Recognizing a JAB domain with a two-helix minibinder

A surface that mixes hydrocarbon with charge poses a problem for any partner, which must cover the oily patches without stranding the charges beside them. The target here, a JAB domain-containing protein from Anaerovibrio, presented such a surface: helices bearing leucine, isoleucine and methionine beside arginine and lysine, bordered by polar loops. All structures and binding changes described here were predicted by computation rather than observed in experiments.

Target sequence: MTLFDNYGDIEERPKLKRINTYRLKMVKEATNLYSTNTVRCPADAADIMTKFYEEADREILSVILLNVKNKVIGINEVSVGSLTASVMHPREIFKCAILGNAAAIMLAHNHPSGDTSPSREDIEITKIIKDAGKLMDIPLIDHIIIGDNQYTSLKEHGYI

Starting binder, 86 residues: GEYERMLEEALEEWFNTMDELLFLVKEYEKYMAKAKRKGYDPKKVERARRIFERLKAEYRQELREIRARIQELQRLIAEEERRRNS

Computed backbone of the complex, before any changes:
């Protein structure tokens, strides 16, 4: 049964139960130098993230925080290891966007195998975060997969 | 400080409001799928759509207002830090 099973008789906000979550502060871990901090196309993001992942030996899911001028104002590692739906909850993705005051976000992760073909999970997670971003006015611009001297943009390949 | 506490409260409010909006959208999608499969009364489906769109707009507006407050609190905290460090 859904909130709407009363055939649209809901006139008030749903009565929901709250469970408190204790927050984590966003702490700057490092400042690193890149040849550019502006993302005008997927290749710009790929150049930044290829350097970001150059020493990675595992999958790392990252959120790229963008301002209104498409400049990268931060990169946040959301998870290390295999990507799963439990790791990719919209709350975890948008937590860093709100704390970092982003106008938009991109997702990135690396495939240590070097192959950049998106998995089913990559595509499903991207759609979930895209839809959530529309609701929150923090759009997901793209999802970039980094491999061995190559990348795949899910936007360029029509997945978003 | 007081601004940091207010910021923590505003952040929690934003995330709670976001959770409520995501829940509303998921419940509406379930309803619409069931309504299409079972052929619900079109007038009730249209009423549900109007209510959903109104509640969604209210949540989205609330998220924007809370976010503006978060941004202002972040600005105020940064100003305090500069004064203490000068």
């Amino acid at each position: 049964m859904t909130l709407f099973d009363n055939y649209g008789d809901i006139e008030e906000r749903p009565k929901l139960k709250r469970i408190n979550t204790y927050r984590l502060k966003m702490v700057k871990e490092a400042t690193n130098l890149y040849s550019t901090n502006t993302v005008r196309c997927p290749a710009d993001a790929a150049d930044i993230m290829t350097k970001f992942y150059e020493e990675a030996d595992r999958e790392i899911l990252s959120v790229i925080l963008l301002n209104v001028k498409n400049k990268v104002i931060g990169i946040n590692e959301v998870s290390v290891g295999s990507l799963t739906a439990s790791v990719m909850h919209p709350r975890e993705i948008f937590k860093c966007a709100i704390l970092g005051n982003a106008a938009a976000i991109m997702l990135a992760h690396n495939h240590p195998s070097g192959d950049t073909s998106p998995s089913r999970e990559d595509i499903e997670i991207t759609k979930i975060i895209k839809d959530a971003g529309k609701l929150m006015d923090i759009p997901l611009i793209d999802h970039i997969i980094i491999g061995d001297n190559q990348y795949t943009s899910l936007k360029e390949h029509g997945y978003i | 400080g007081e601004y940091e506490r207010m910021l923590e409260e505003a952040l929690e409010e934003w995330f709670n409001t976001m959770d409520e909006l995501l829940f509303l959208v998921k419940e509406y999608e379930k309803y619409m799928a069931k309504a299409k499969r079972k052929g619900y009364d079109p007038k009730k489906v249209e009423r549900a759509r109007r209510i959903f769109e109104r509640l969604k707009a209210e949540y989205r507006q609330e998220l924007r207002e809370i976010r503006a407050r978060i941004q202002e609190l972040q600005r105020l905290i940064a100003e305090e830090e500069r004064r203490r460090n000068s």

Each candidate was made from, and compared with, the reference, meaning the best design up to that point. Changes were carried forward only when a candidate became the new reference. All changed positions belonged to the binder.

The first candidate, F15E+L22F, altered two residues in the first helix, where F15 lay against target K95 and L22 against target M136. Predicted binding was greatly reduced. E15 formed salt bridges with target R23 and K95 and touched R91, while F22 met target P90 instead of M136. Binder W14 also left M136. The new ion pairs may not have repaid the disturbed hydrophobic packing, although the two changes could not be judged separately.

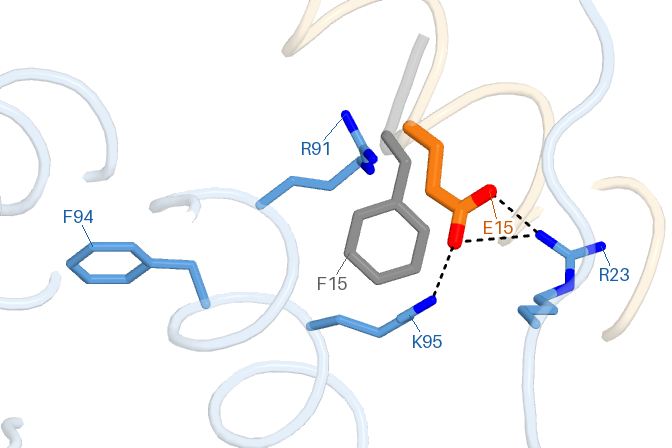
F15E is shown with target R23, R91, F94 and K95, with the old side chain in gray, the new one in orange and target residues in blue. The close-ups each come from a single predicted structure, whose polar contacts are dashed; some don't hold up in repeat predictions, and the text doesn't count them.

In D19I+R54W, the replaced aspartate had formed a salt bridge with target R91, and the arginine a hydrogen bond to the backbone of target E11. Predicted binding was essentially unchanged. Neither new residue held a steady contact, but binder F15 now reached R91 and L22 reached target A132. Either the polar links contributed little or the added packing offset their loss.

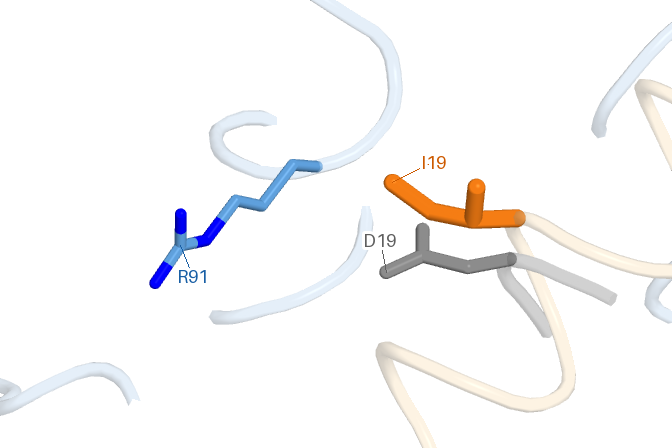
D19I is shown with target R91.

D19E lengthened the acid paired with target R91 by one methylene group. This left predicted binding about the same. Glutamate kept the salt bridge, probably because the flexible arginine could accommodate either length.

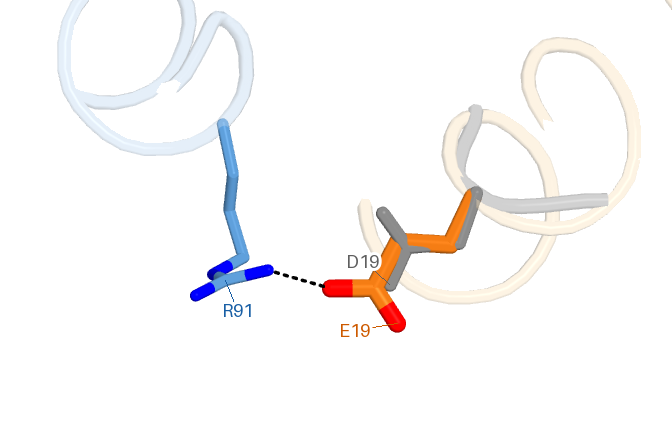
D19E is shown with target R91.

R5K exchanged a basic residue that had no steady contact with the target. Predicted binding stayed level. The lysine likewise remained clear of the target, consistent with a position outside the interface.

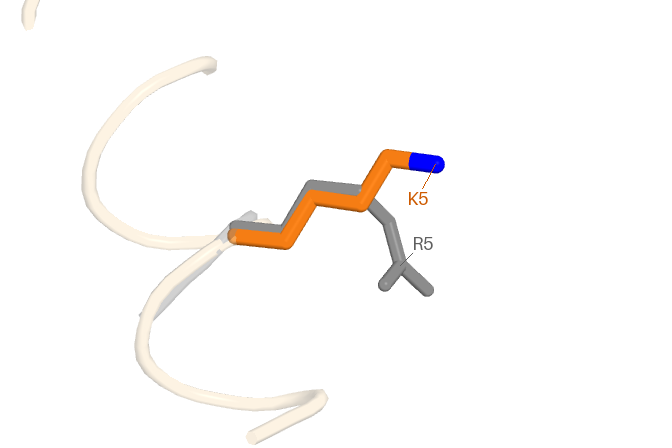
R5K is shown, with no target residue near enough to draw.

E20K+Y40R reversed the charge of E20, which rested on target L16 and paired with target R18, and replaced a loop tyrosine that only grazed target D5. Predicted binding improved, and this candidate became the reference. Neither K20 nor R40 made a steady contact, and a salt bridge had been lost, so the contacts did not explain the gain. Nor could it be assigned to one change.

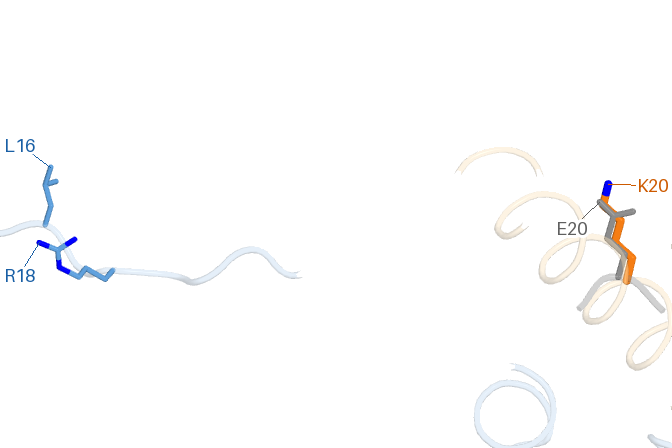
E20K is shown with target L16 and R18.

Q71S shortened a second-helix glutamine that lay against target N101 and hydrogen bonded to it. The model predicted about the same binding. Serine scarcely reached N101, suggesting that this peripheral hydrogen bond was worth little more than bonds to water.

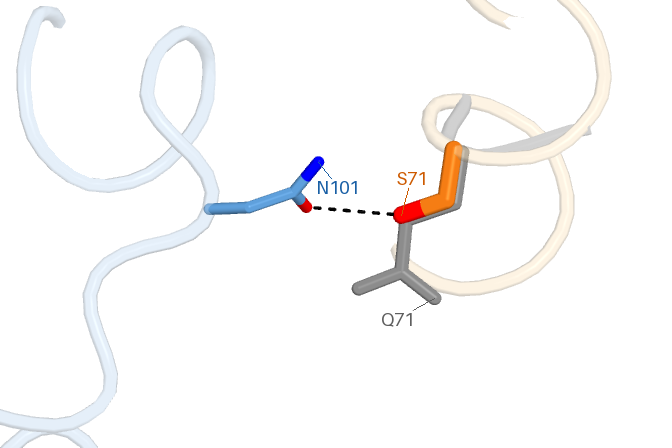
Q71S is shown with target N101, the old binder overlaid on the new pose.

V25Q+R64H changed a valine resting on target L135 and an arginine paired with target D137. Predicted binding was again unchanged. Q25 still packed against L135, and H64 lay against D137 and hydrogen bonded to it. Each replacement apparently preserved enough of its predecessor's role.

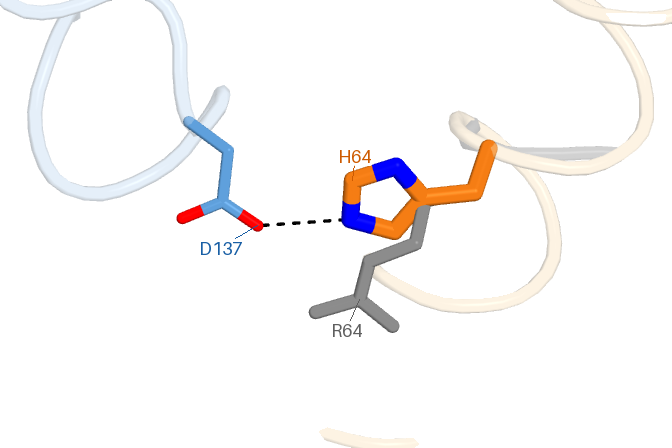
R64H is shown with target D137, the old binder overlaid on the new pose.

F15Y added a hydroxyl to the ring that, in this reference, lay against target R91 and K95. There was no appreciable shift in predicted binding. Tyrosine kept the same partners, so the hydroxyl seemed to offer neither help nor hindrance.

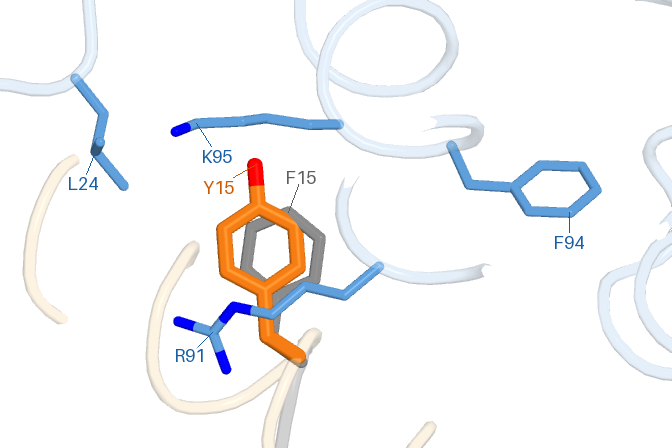
F15Y is shown with target L24, R91, F94 and K95.

F15L replaced the same ring, packed against target R91 and K95, with a branched aliphatic group. Predicted binding was improved, and the candidate became the reference, now carrying E20K+Y40R+F15L. Leucine retained both partners, while binder L11 gained packing against target K95 and I98, and binder E12 formed a salt bridge with R91. Arginine and lysine have hydrocarbon stems that can pack against nonpolar groups. The smaller leucine probably covered these stems while letting its neighbors settle closer.

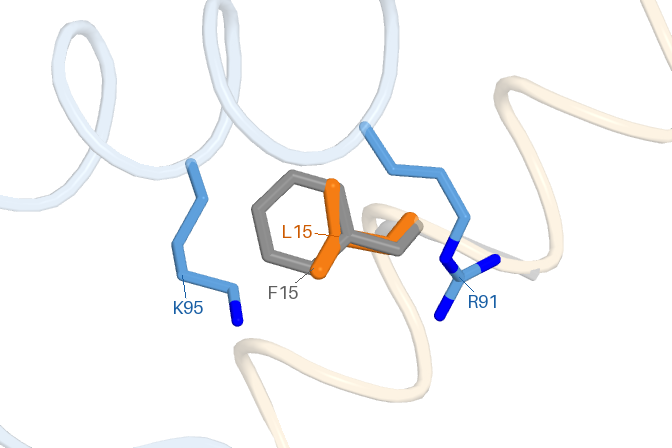
F15L is shown with target R91 and K95, the old binder overlaid on the new pose.

F52Y modified a second-helix ring that packed against target F4. Predicted binding held steady. Tyrosine maintained the aromatic contact, and there was evidently room for its hydroxyl.

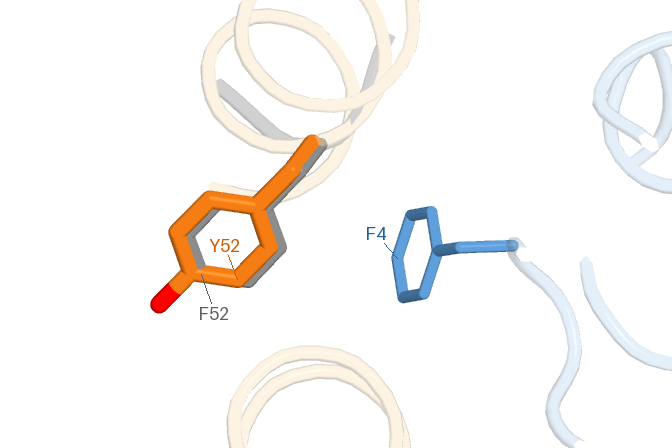
F52Y is shown with target F4.

L15Y+Y59N replaced the leucine lying on target R91 and K95, together with a tyrosine that brushed target R13 and P14. Predicted binding was reduced. Y15 kept both partners and N59 had no steady one. Binder L11 lost its packing against target K95 and I98, and binder N16 its hydrogen bond to R91, despite new contacts elsewhere. This fitted the idea that a ring at position 15 held its neighbors away, although Y59N may also have contributed.

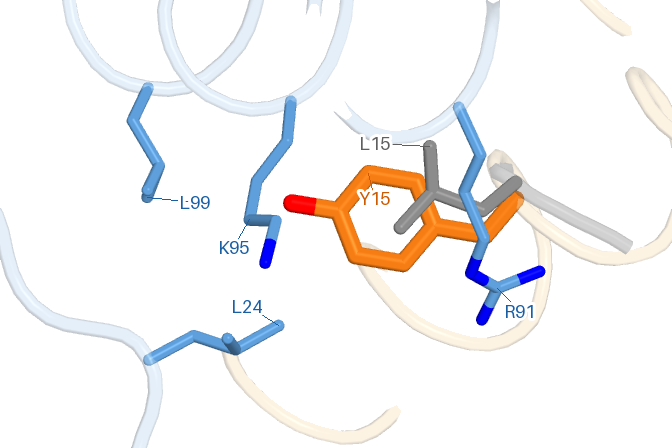
L15Y is shown with target L24, R91, K95 and L99.

R47K changed an arginine that lay on target G8 and hydrogen bonded to its backbone. Binding was predicted to be much the same. Lysine made no steady contact, the pose shifted, and binder E8 paired with target R23. The link to G8 appeared dispensable, or at least replaceable.

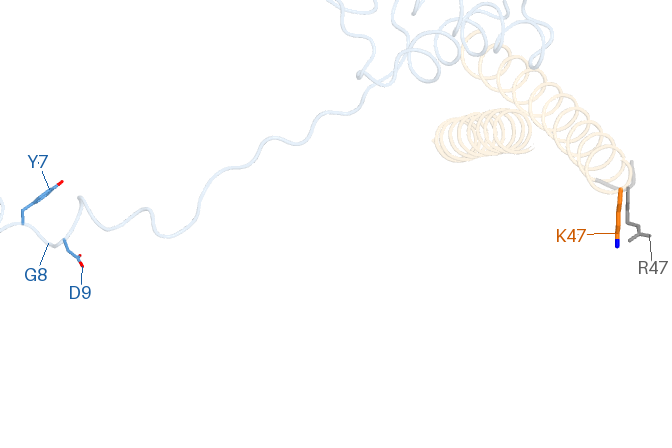
R47K is shown with target Y7, G8 and D9.

D19E+Y31T lengthened the acid paired with target R91 and removed a ring resting on target F4 and D5. Predicted binding was unchanged overall. E19 preserved the salt bridge, whereas T31 had no lasting contact. Since D19E had been neutral earlier, Y31 probably added little, perhaps because other binder residues also covered F4.

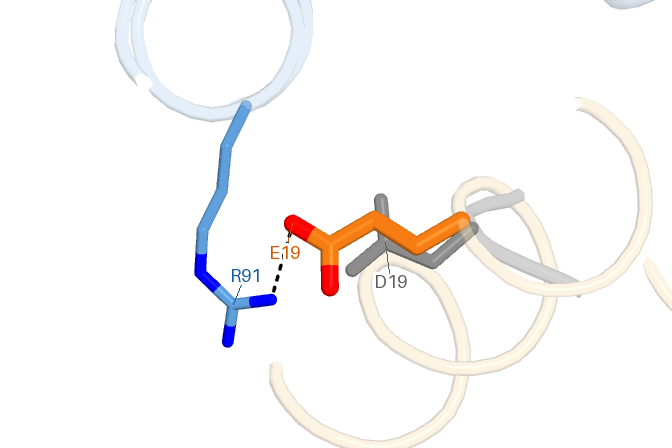
D19E is shown with target R91.

I51K put a charge in place of an isoleucine that touched target Y7 and E11. The effect on predicted binding was negligible. Lysine formed no steady contact, even with the acidic E11, and may simply have turned toward solvent.

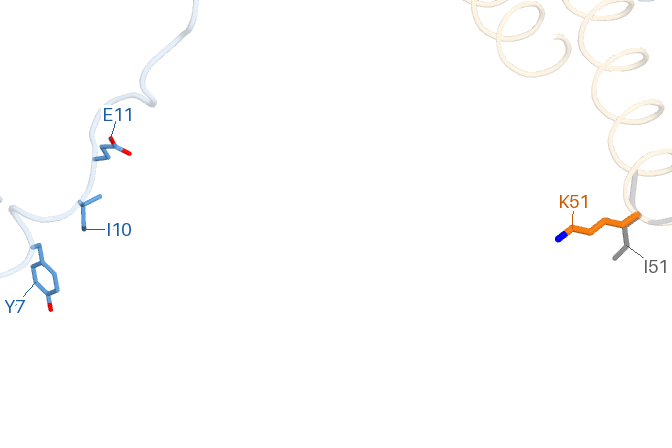
I51K is shown with target Y7, I10 and E11.

R47A+E62Y removed the arginine bonded to the backbone of target G8 and a glutamate paired with target R13. Predicted binding remained comparable. Neither replacement engaged the target steadily, which again suggested that polar links to this stretch supplied little net stabilization.

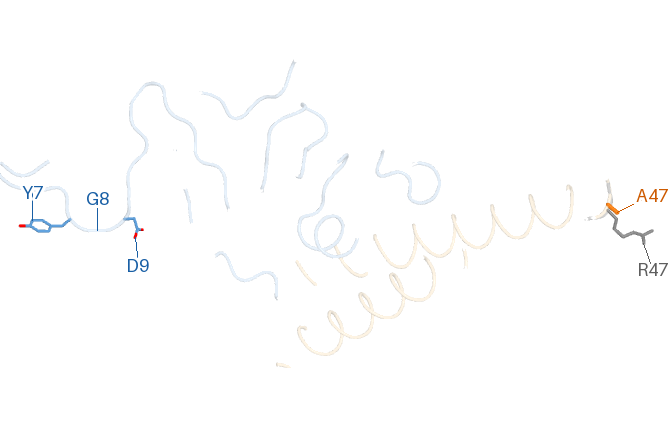
R47A is shown with target Y7, G8 and D9.

L21I moved the branch point of a side chain packed against target L135 and M136. Predicted binding did not change appreciably. Isoleucine kept only L135, while binder K56 also came to rest on that residue, possibly compensating for the loss.

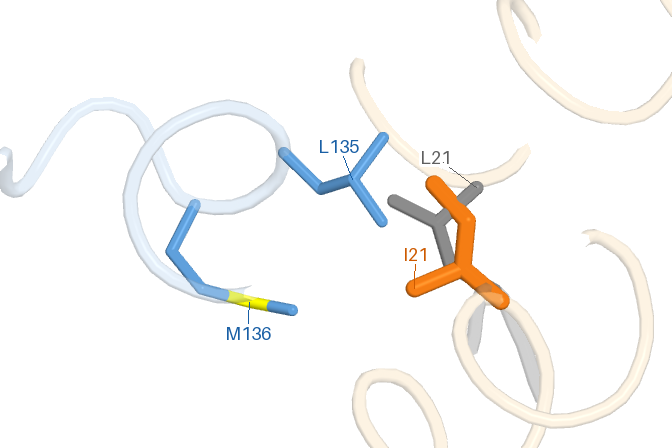
L21I is shown with target L135 and M136.

N16H replaced an asparagine hydrogen bonded to target R91. The candidate matched the reference in predicted binding. Histidine made only glancing contact with R91 and the pose shifted, so that hydrogen bond did not appear essential.

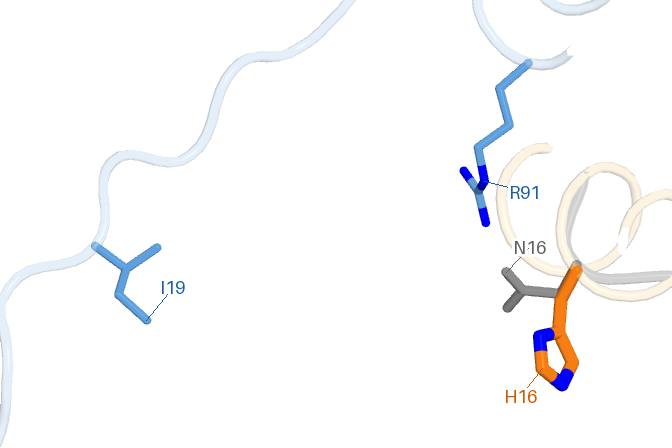
N16H is shown with target I19 and R91.

L7I+K30Q changed a leucine with no steady target contact and a lysine resting on target T2. Predicted binding was unaltered for practical purposes. I7 just reached target L99 and Q30 only skimmed T2, as might be expected at the margins of an interface.

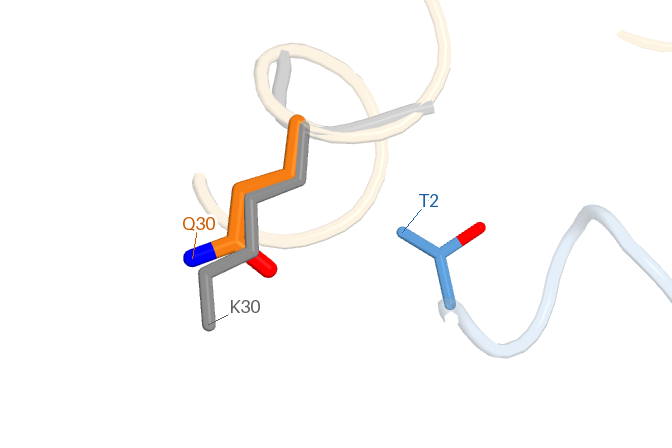
K30Q is shown with target T2.

The best design overall was therefore the reference carrying F15L+E20K+Y40R, whose predicted binding was greatly improved over the start and whose interface was modelled with confidence.

Final binder sequence: GEYERMLEEALEEWLNTMDKLLFLVKEYEKYMAKAKRKGRDPKKVERARRIFERLKAEYRQELREIRARIQELQRLIAEEERRRNS

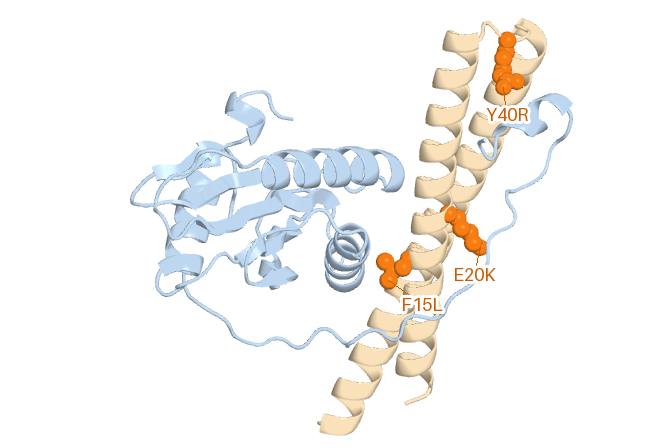
The final complex is shown with the target in pale blue, the binder in pale orange and the side chains that differ from the start as orange spheres.

The predictions favored a continuous nonpolar face on the first helix. Binder L11, W14, L15 and M18 covered the target surface formed by P90, R91, F94, K95, I98 and L99, while L21, L22 and V25 covered target A132, L135 and M136. Binder L24, Y28 and F52 surrounded target F4. Several of these positions were never varied, so their importance rested on the modelled structure alone. The clearest preference was at position 15, where compact leucine was favored over an aromatic ring.

Around this core, binder E12 and D19 paired with target R91, and R60 and R64 with target D137. The polar contacts tested at positions 16, 19, 47, 54, 62, 64 and 71 tolerated substitution. K20 and R40 were favored as a pair for reasons the contacts did not reveal; in the final model K20 lay on target L16, close to the like charge of target R18. The predictions argued against combining an acid at position 15 with a bulky ring at 22, against pairing tyrosine at 15 with asparagine at 59, and more generally against giving up close hydrophobic packing for additional salt bridges.